# Editing an antibody Fv against a phage protein

Target, a phage protein: MATQKQVEYVMSLQEQLELEDCEKYTDEQIKAMSHKEVSNVIENYKTSIRNEELYDECMSFGLPNC

Starting Fv, with VH and VL each numbered sequentially: VH: QVQLVQSGAEVKKPGSSVKVSCKASGGILSVFPHSWVRQAPGQGLEWMGWIFPRRRDTNYAQKFQGRVIITADESSNTAYMELNSLKSEDTAVYYCAKHELFEVEDDNGRYYTYTFIWGQGTMVTVSS VL: DIVLTQTPLSLPVSLGDQASISCRSSQSFLYSNGYNTVHWYLQKPGQSPKLLIYKNSLLESGVPDRFSGSGSGTDFTLKISRVEAEDLGVYFCSQAPEPLTTTFGAGTKLELK

Predicted structure:
């Protein structure tokens, strides 16, 4: 099951992504995840943050190879 | 990890409209751009447009401008493509695809590219 | 507008053959920092396209090393060192002519003789 550190990390990533309440997992939902499940959520969130940063750079700078 | 599951096949009459859904699982739809691509039987891939839901931004291929509407519903984690004024030439498999952006840095600087992660496709048949 | 020209449109092979598929872009100056980027997809019969090679030469996870990609400027190539039955299908190259837009080559059908 997810550790307390993993739960806190997921919660912080959800805040960093500025997710709507309907898009967030609750504490209880995260605690019920297996280690594999919570690890996958963390990786998906980190990838999402990265893609948002790249989108901002791409659309702000008008780079053609976006 | 991210999976895109599309709505089922549809049979439509000329002049009508179709709305295809694309539900994301294993990821948040709104924080990635998504495209719609179609493929007529025995033909190649034809890009229709993209949406970036969080940015409320869309772009349509000129061929489909005025006939296609691409939307997203963040609460259901689902994107939609609606194609109006259907003709028999619109018979195709319609795919949604998630963009996966990559930064490239080389001796000439930094630039960006992307690839697609595809849904399973939705057959839309337009027949009288 | 960018056009991607794939050759050949049909490539009949025997199992164990080498295969080479070409993708040529109509423009190189759209990407002003000097690097054109092509991606390759394989569509097996009855399936959606799957990413095979990205950024000209990088293999997607799970893709066998008998696949390779190369190219620069306007000319890009996908090679298969020894064709296997699971490699049969239609290969598409793609490029991004403008932010978040995409264009595809017409496809190359890899099929048995």
């Amino acid at each position: 099951m997810a550790t307390q550190k993993q739960v806190e990390y997921v919660m912080s990533l959800q805040e960093q992504l500025e997710l709507e309440d309907c898009e967030k997992y609750t504490d209880e939902q995260i605690k019920a995840m297996s280690h594999k499940e919570v690890s996958n959520v963390i990786e998906n969130y980190k990838t999402s943050i990265r893609n948002e940063e790249l989108y901002d750079e791409c659309m702000s700078f008008g780079l053609p190879n976006c | 990890q991210v999976q895109l599951v599309q709505s089922g096949a549809e049979v439509k009459k000329p002049g009508s409209s179709v709305k295809v859904s694309c539900k994301a699982s294993g990821g948040i739809l709104s924080v990635f751009p998504h495209s719609w691509v179609r493929q007529a039987p025995g033909q190649g891939l034809e890009w229709m447009g993209w949406i970036f839901p969080r940015r409320r931004d869309t772009n349509y291929a000129q061929k489909f401008q005025g006939r296609v509407i691409i939307t997203a519903d963040e609460s259901s984690n689902t994107a939609y493509m609606e194609l109006n004024s259907l003709k028999s030439e619109d018979t195709a498999v319609y795919y949604c695809a998630k963009h996966e952006l990559f930064e490239v840095e080389d001796d000439n600087g930094r630039y960006y590219t992307y690839t697609f992660i595809w849904g399973q496709g939705t057959m839309v048949t337009v027949s009288s | 507008d960018i056009v991607l020209t794939q050759t050949p449109l049909s490539l009949p092979v025997s199992l164990g053959d080498q295969a080479s598929i070409s993708c040529r872009s109509s423009q190189s100056f759209l990407y002003s920092n000097g690097y054109n980027t092509v991606h390759w997809y394989l569509q097996k019969p009855g399936q959606s396209p799957k990413l095979l090679i990205y950024k000209n030469s990088l293999l997607e996870s799970g893709v066998p090393d008998r696949f390779s990609g190369s190219g620069s400027g306007t000319d890009f190539t996908l090679k298969i060192s020894r064709v296997e039955a699971e490699d049969l299908g239609v290969y598409f190259c793609s490029q991004a002519p403008e932010p978040l837009t995409t264009t595809f080559g017409a496809g190359t059908k890899l099929e048995l003789k």

Every structure and outcome here reflects how a computational model sees the interface, and none comes from an experiment.

## 1. What does VH F52S do in CDR-H2?

Result: The variant is a poorer predicted binder than the starting design, which remains the current lead. VH Phe52 rests against target Tyr55, and with serine the complex cannot be modelled reliably. The small, polar side chain probably cannot replace the aromatic contact.

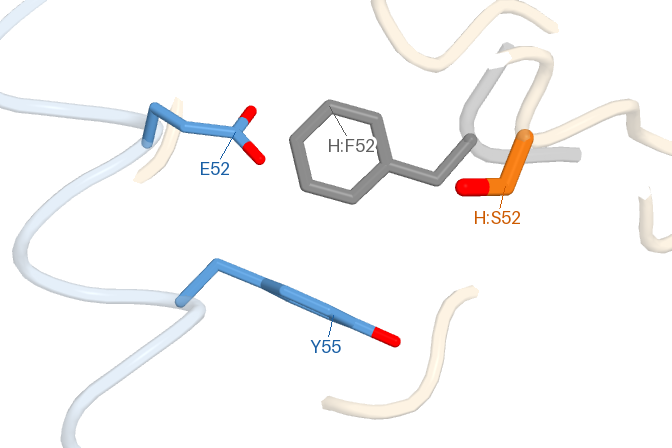
VH F52S beside target Glu52 and Tyr55, with the old side chain gray, the new one orange and target residues blue. In every panel, a dashed line is a polar contact in that particular model; the text goes by what most predictions agree on, which may be fewer bonds.

## 2. What happens with VH F102W and VL A96W in the CDR3 loops?

Result: The pair is predicted to be tolerated, without benefit, and is not kept. Neither original residue touches the target consistently. VH Trp102 grazes target Leu54, VL Trp96 meets target Pro64, and target Leu63 switches partners from VH Tyr112 to VL Pro99. The extra bulk appears to add little.

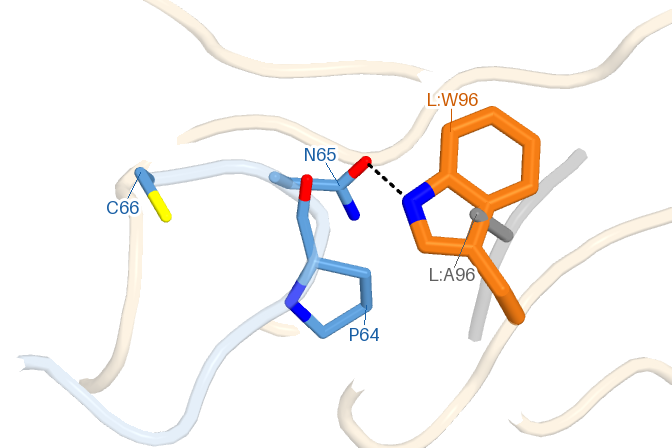
VL A96W beside target Pro64, Asn65 and Cys66.

## 3. How do V31R, R54I and E103T act across the VH loops?

Result: Predicted affinity decreases, so the edits are dropped. In the current lead, VH Val31 touches target Ser48, while VH Arg54 hydrogen-bonds to the backbone of target Leu17 and Glu18 and forms a salt bridge with target Glu52. VH Glu103 pairs with target Arg50. The variant has no dependable placement, and no single edit can be blamed.

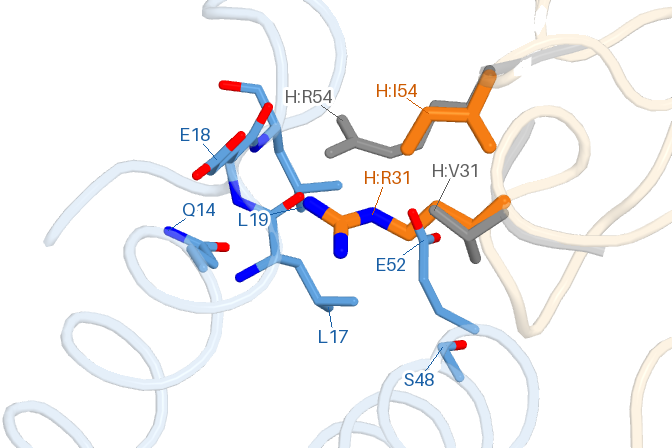
VH V31R and R54I, overlaid on the earlier pose, near target Leu17, Glu18, Ser48 and Glu52.

## 4. What follows from VH G27P in CDR-H1 and L101F in CDR-H3?

Result: Predicted affinity is about the same, and the current lead stays. VH Pro27 reaches target Glu23 and Tyr25, where glycine has no lasting contact. VH Phe101 keeps leucine's contacts with target Asn51 and Leu54 and adds a backbone hydrogen bond to that asparagine. Losses at VH Ile28 and Phe32 may offset these gains.

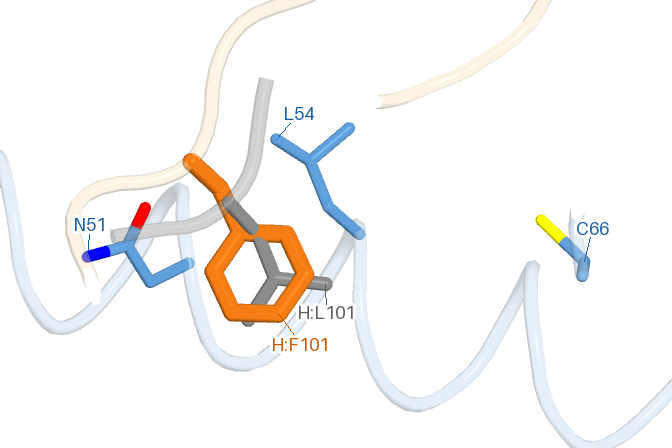
VH L101F beside target Asn51, Leu54 and Cys66.

## 5. What is the effect of VH R110K in CDR-H3?

Result: The edit is predicted to be tolerated but is not carried forward. VH Arg110 forms a salt bridge with target Glu57, whereas the shorter lysine finds no regular partner. The bridge from VH Glu103 to target Arg50 also disappears, suggesting that neither pairing is essential.

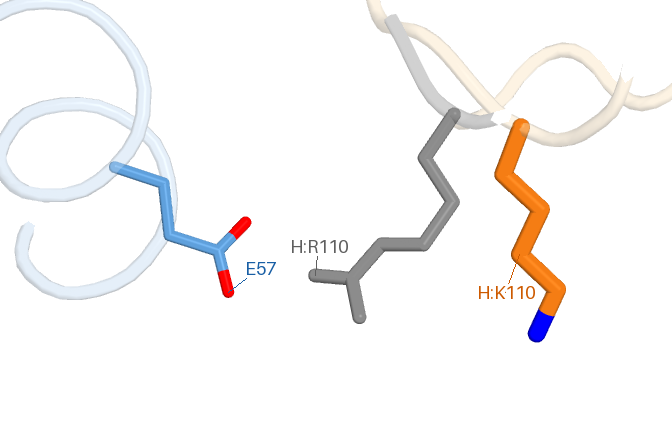
VH R110K beside target Glu57.

## 6. How do VH R55L in CDR-H2 and VL Y35L in CDR-L1 fare?

Result: Together they are predicted to be damaging and are discarded. VH Arg55 bridges to target Glu52 and Asp56 and lies against target Tyr55, while VL Tyr35 only brushes target Asn65. No trustworthy arrangement emerges for the variant. Losing the positive charge beside an acidic patch is a plausible cause, though neither edit is tested alone.

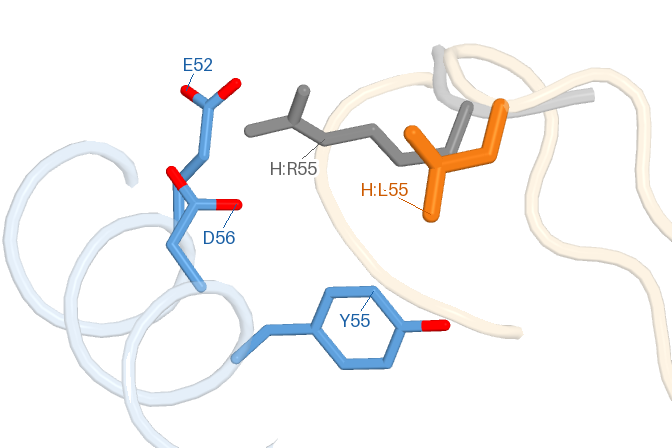
VH R55L beside target Glu52, Tyr55 and Asp56.

## 7. What does VL P99L do in CDR-L3?

Result: Predicted affinity increases, and this variant becomes the current lead. VL Leu99 retains proline's contact with target Cys66 and adds a hydrogen bond between its backbone and that of target Asn65. Unlike proline, leucine has an amide hydrogen and a less constrained backbone, either of which could allow this bond.

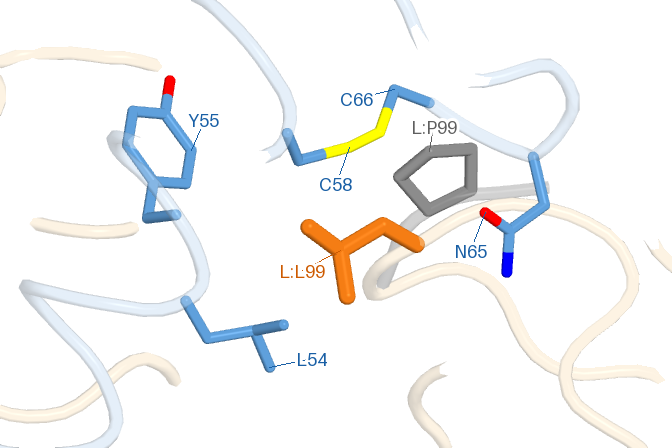
VL P99L, with the old binder overlaid on the new pose, near target Tyr55, Asn65 and Cys66.

## 8. What happens with VH L101I in CDR-H3?

Result: This is a better predicted binder, so the edit is kept. VH Ile101 still sits against target Asn51 and Leu54 and gains a backbone hydrogen bond to the former. Phenylalanine makes that bond in variant 4 without an overall gain, so isoleucine's compact, branched shape may also matter.

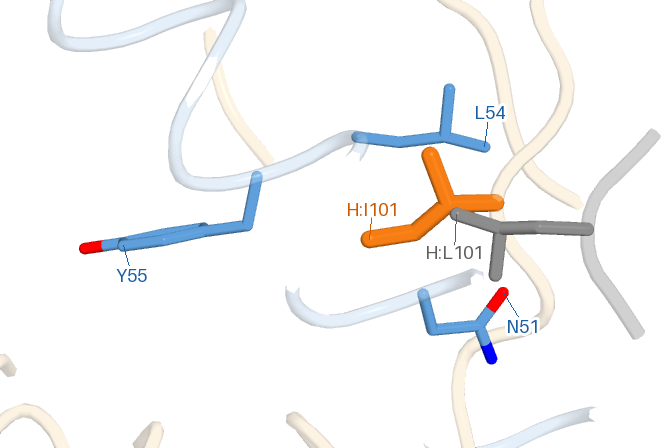
VH L101I beside target Asn51, Leu54 and Tyr55.

## 9. How does VH R54K fare in CDR-H2?

Result: Predicted affinity holds level, leaving the current lead in place. Here VH Arg54 bonds to the backbone of target Leu17 and Glu18 and pairs with target Glu23. Lysine keeps the bond to target Leu17 and pairs with target Glu52 instead, apparently an even trade between acidic partners.

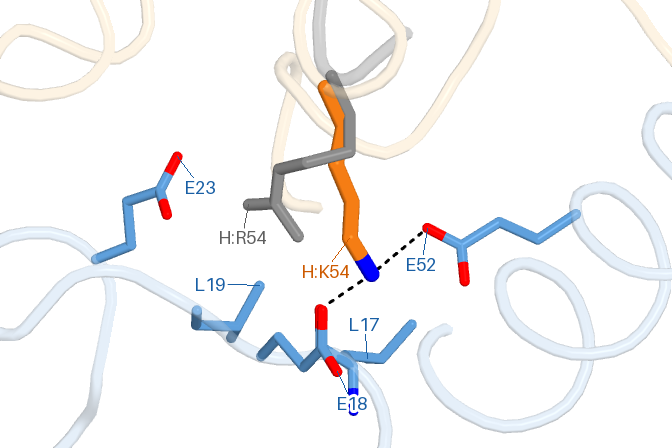
VH R54K beside target Leu17, Glu18, Glu23 and Glu52.

## 10. What follows from VH E103R and VL E98Q in the CDR3 loops?

Result: The pair is predicted to be advantageous and joins the current lead. VH Glu103 pairs with target Arg50 but sits near the like charge of target Glu57. Arginine forms a salt bridge with that glutamate and keeps the contact with target Leu54. VL Gln98 settles against target Asn65, which glutamate only skims.

Elsewhere, VH Gln1, Val2 and His99 gain contacts, while VL Leu99 loses some. Turning repulsion into attraction is a reasonable explanation, but the edits' contributions cannot be separated.

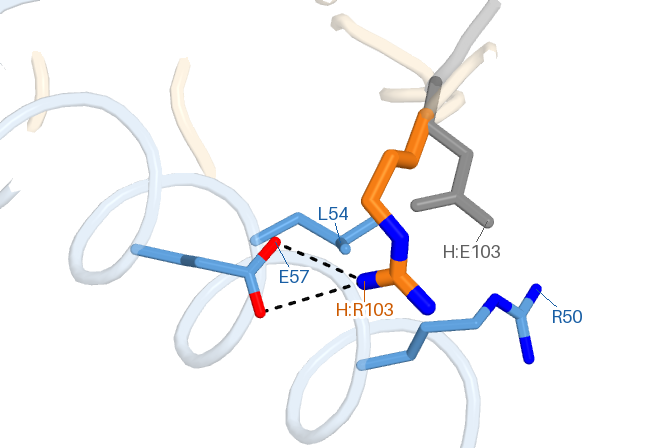
VH E103R beside target Arg50, Leu54 and Glu57.

## 11. How do VH W50T, VH Y112L and VL L100Y act together?

Result: The variant is a poorer predicted binder and is set aside. In CDR-H3, VH Tyr112 lies against target Leu54, Glu57, Cys58, Leu63 and Cys66. Leucine loses target Cys66 and Glu57, including a hydrogen bond to the latter. In CDR-H2, VH Thr50 gives up a faint contact with target Tyr55, which VL Tyr100 in CDR-L3 now meets. Removing the ring and hydroxyl of VH Tyr112 may be the main cost, although this variant cannot establish that.

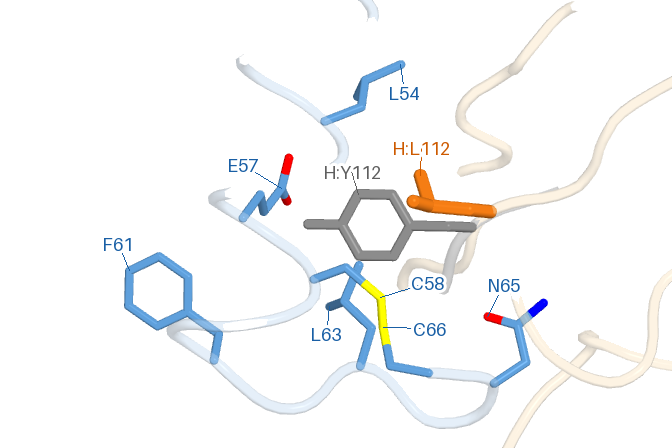
VH Y112L among target Leu54, Glu57, Cys58, Leu63 and Cys66.

## 12. What is the effect of VH V31L in CDR-H1?

Result: Predicted affinity decreases, so valine stays. VH Leu31 keeps the contacts with target Leu17 and Ser48, adding target Leu19 and a backbone hydrogen bond to target Asn51. VH Phe32 also gains contacts, but VH Gln1, Val2 and His99 lose those acquired in variant 10. The larger side chain may shift how the Fv sits.

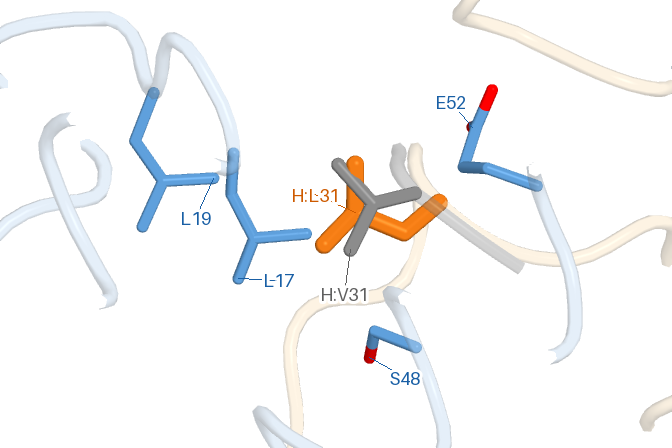
VH V31L beside target Leu17, Leu19, Ser48 and Glu52.

## 13. What does VH I28E do in CDR-H1?

Result: The edit is predicted to be severely damaging and is rejected. VH Ile28 nestles against target Leu19, Glu23 and Tyr45. Glutamate makes no stable contact, and the Fv adopts a different pose. A negative charge probably suits neither the hydrophobic patch nor the neighbouring acid.

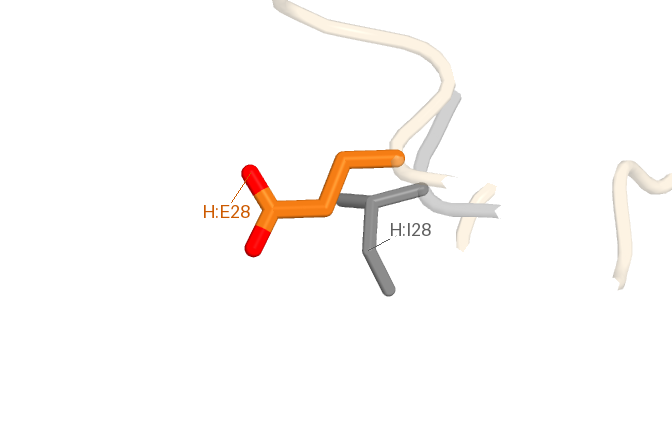
VH I28E, with the old binder overlaid on the new pose and no target residue near enough to draw.

## 14. What happens with VH R54K and R55K in CDR-H2?

Result: Predicted affinity increases, and both lysines are carried forward. VH Lys54 keeps arginine's links to target Leu17 and Glu52, now also lies against the latter, and exchanges a salt bridge to target Glu23 for one to target Glu18. VH Lys55 preserves the contacts with target Glu52, Tyr55 and Asp56 and adds packing against target Glu52.

A closer fit around that glutamate may explain the gain. VH R54K alone is neutral in an earlier lead, so the benefit could come from R55K or from the combination.

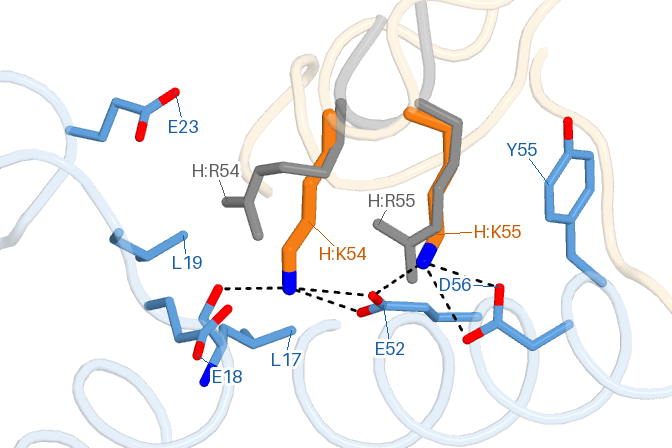
VH R54K and R55K near target Leu17, Glu18, Glu52, Tyr55 and Asp56.

## 15. How do I28V, F52Y and R110Y fare across the VH loops?

Result: This variant is a better predicted binder and becomes the current lead. VH Val28 touches target Leu19, Glu23 and Tyr45, the last of which isoleucine misses in the preceding lead. VH Tyr52 stays against target Tyr55 but loses target Glu52. VH Tyr110 meets target Phe61, as the arginine it replaces does. Pairing aromatic rings there could help, but these modest contact changes do not clearly explain the gain.

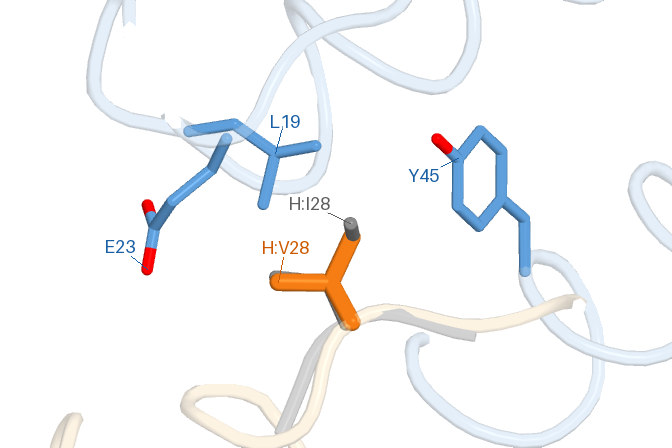
VH I28V beside target Leu19, Glu23 and Tyr45.

## The overall best design

Variant 15 is a far better predicted binder than the starting Fv. It carries VH I28V, F52Y, R54K, R55K, L101I, E103R and R110Y, with VL E98Q and P99L.

Final sequence: VH: QVQLVQSGAEVKKPGSSVKVSCKASGGVLSVFPHSWVRQAPGQGLEWMGWIYPKKRDTNYAQKFQGRVIITADESSNTAYMELNSLKSEDTAVYYCAKHEIFRVEDDNGYYYTYTFIWGQGTMVTVSS VL: DIVLTQTPLSLPVSLGDQASISCRSSQSFLYSNGYNTVHWYLQKPGQSPKLLIYKNSLLESGVPDRFSGSGSGTDFTLKISRVEAEDLGVYFCSQAPQLLTTTFGAGTKLELK

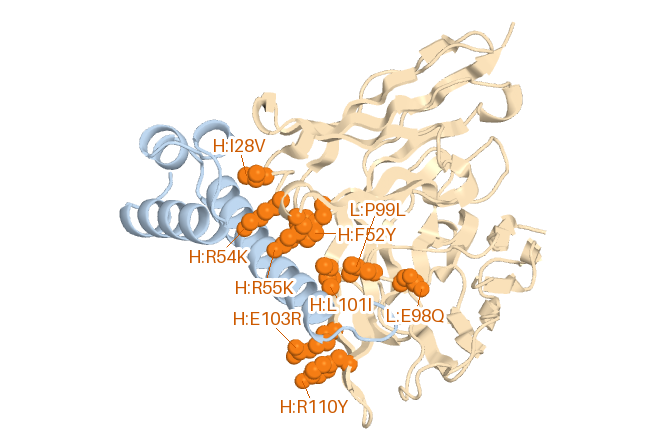
The final complex, with the target pale blue, the binder pale orange and side chains that differ from the start as orange spheres.

## What this target wants from a binder

The predictions favor positive side chains facing the target's acids: lysines at VH 54 and 55 for target Glu18, Glu52 and Asp56, and arginine at VH 103 for target Glu57. They favor compact hydrophobic residues elsewhere, with valines at VH 28 and 31 around target Leu19, and isoleucine at VH 101 against target Asn51 and Leu54.

The best model also places aromatic rings at VH 52, 110 and 112, facing target Tyr55, Phe61 and the surface around target Cys58, respectively. Leucine at VL 99 makes a backbone hydrogen bond with target Asn65. Several of these preferences rest on combined edits and remain tentative.

The predictions argue against an acid at VH 28, serine at VH 52 and extra bulk at VH 31. Less directly, they discourage removing the charges at VH 54 and 55 or the ring at VH 112. An added contact does not guarantee higher predicted affinity, so each gain needs weighing against losses elsewhere in the interface.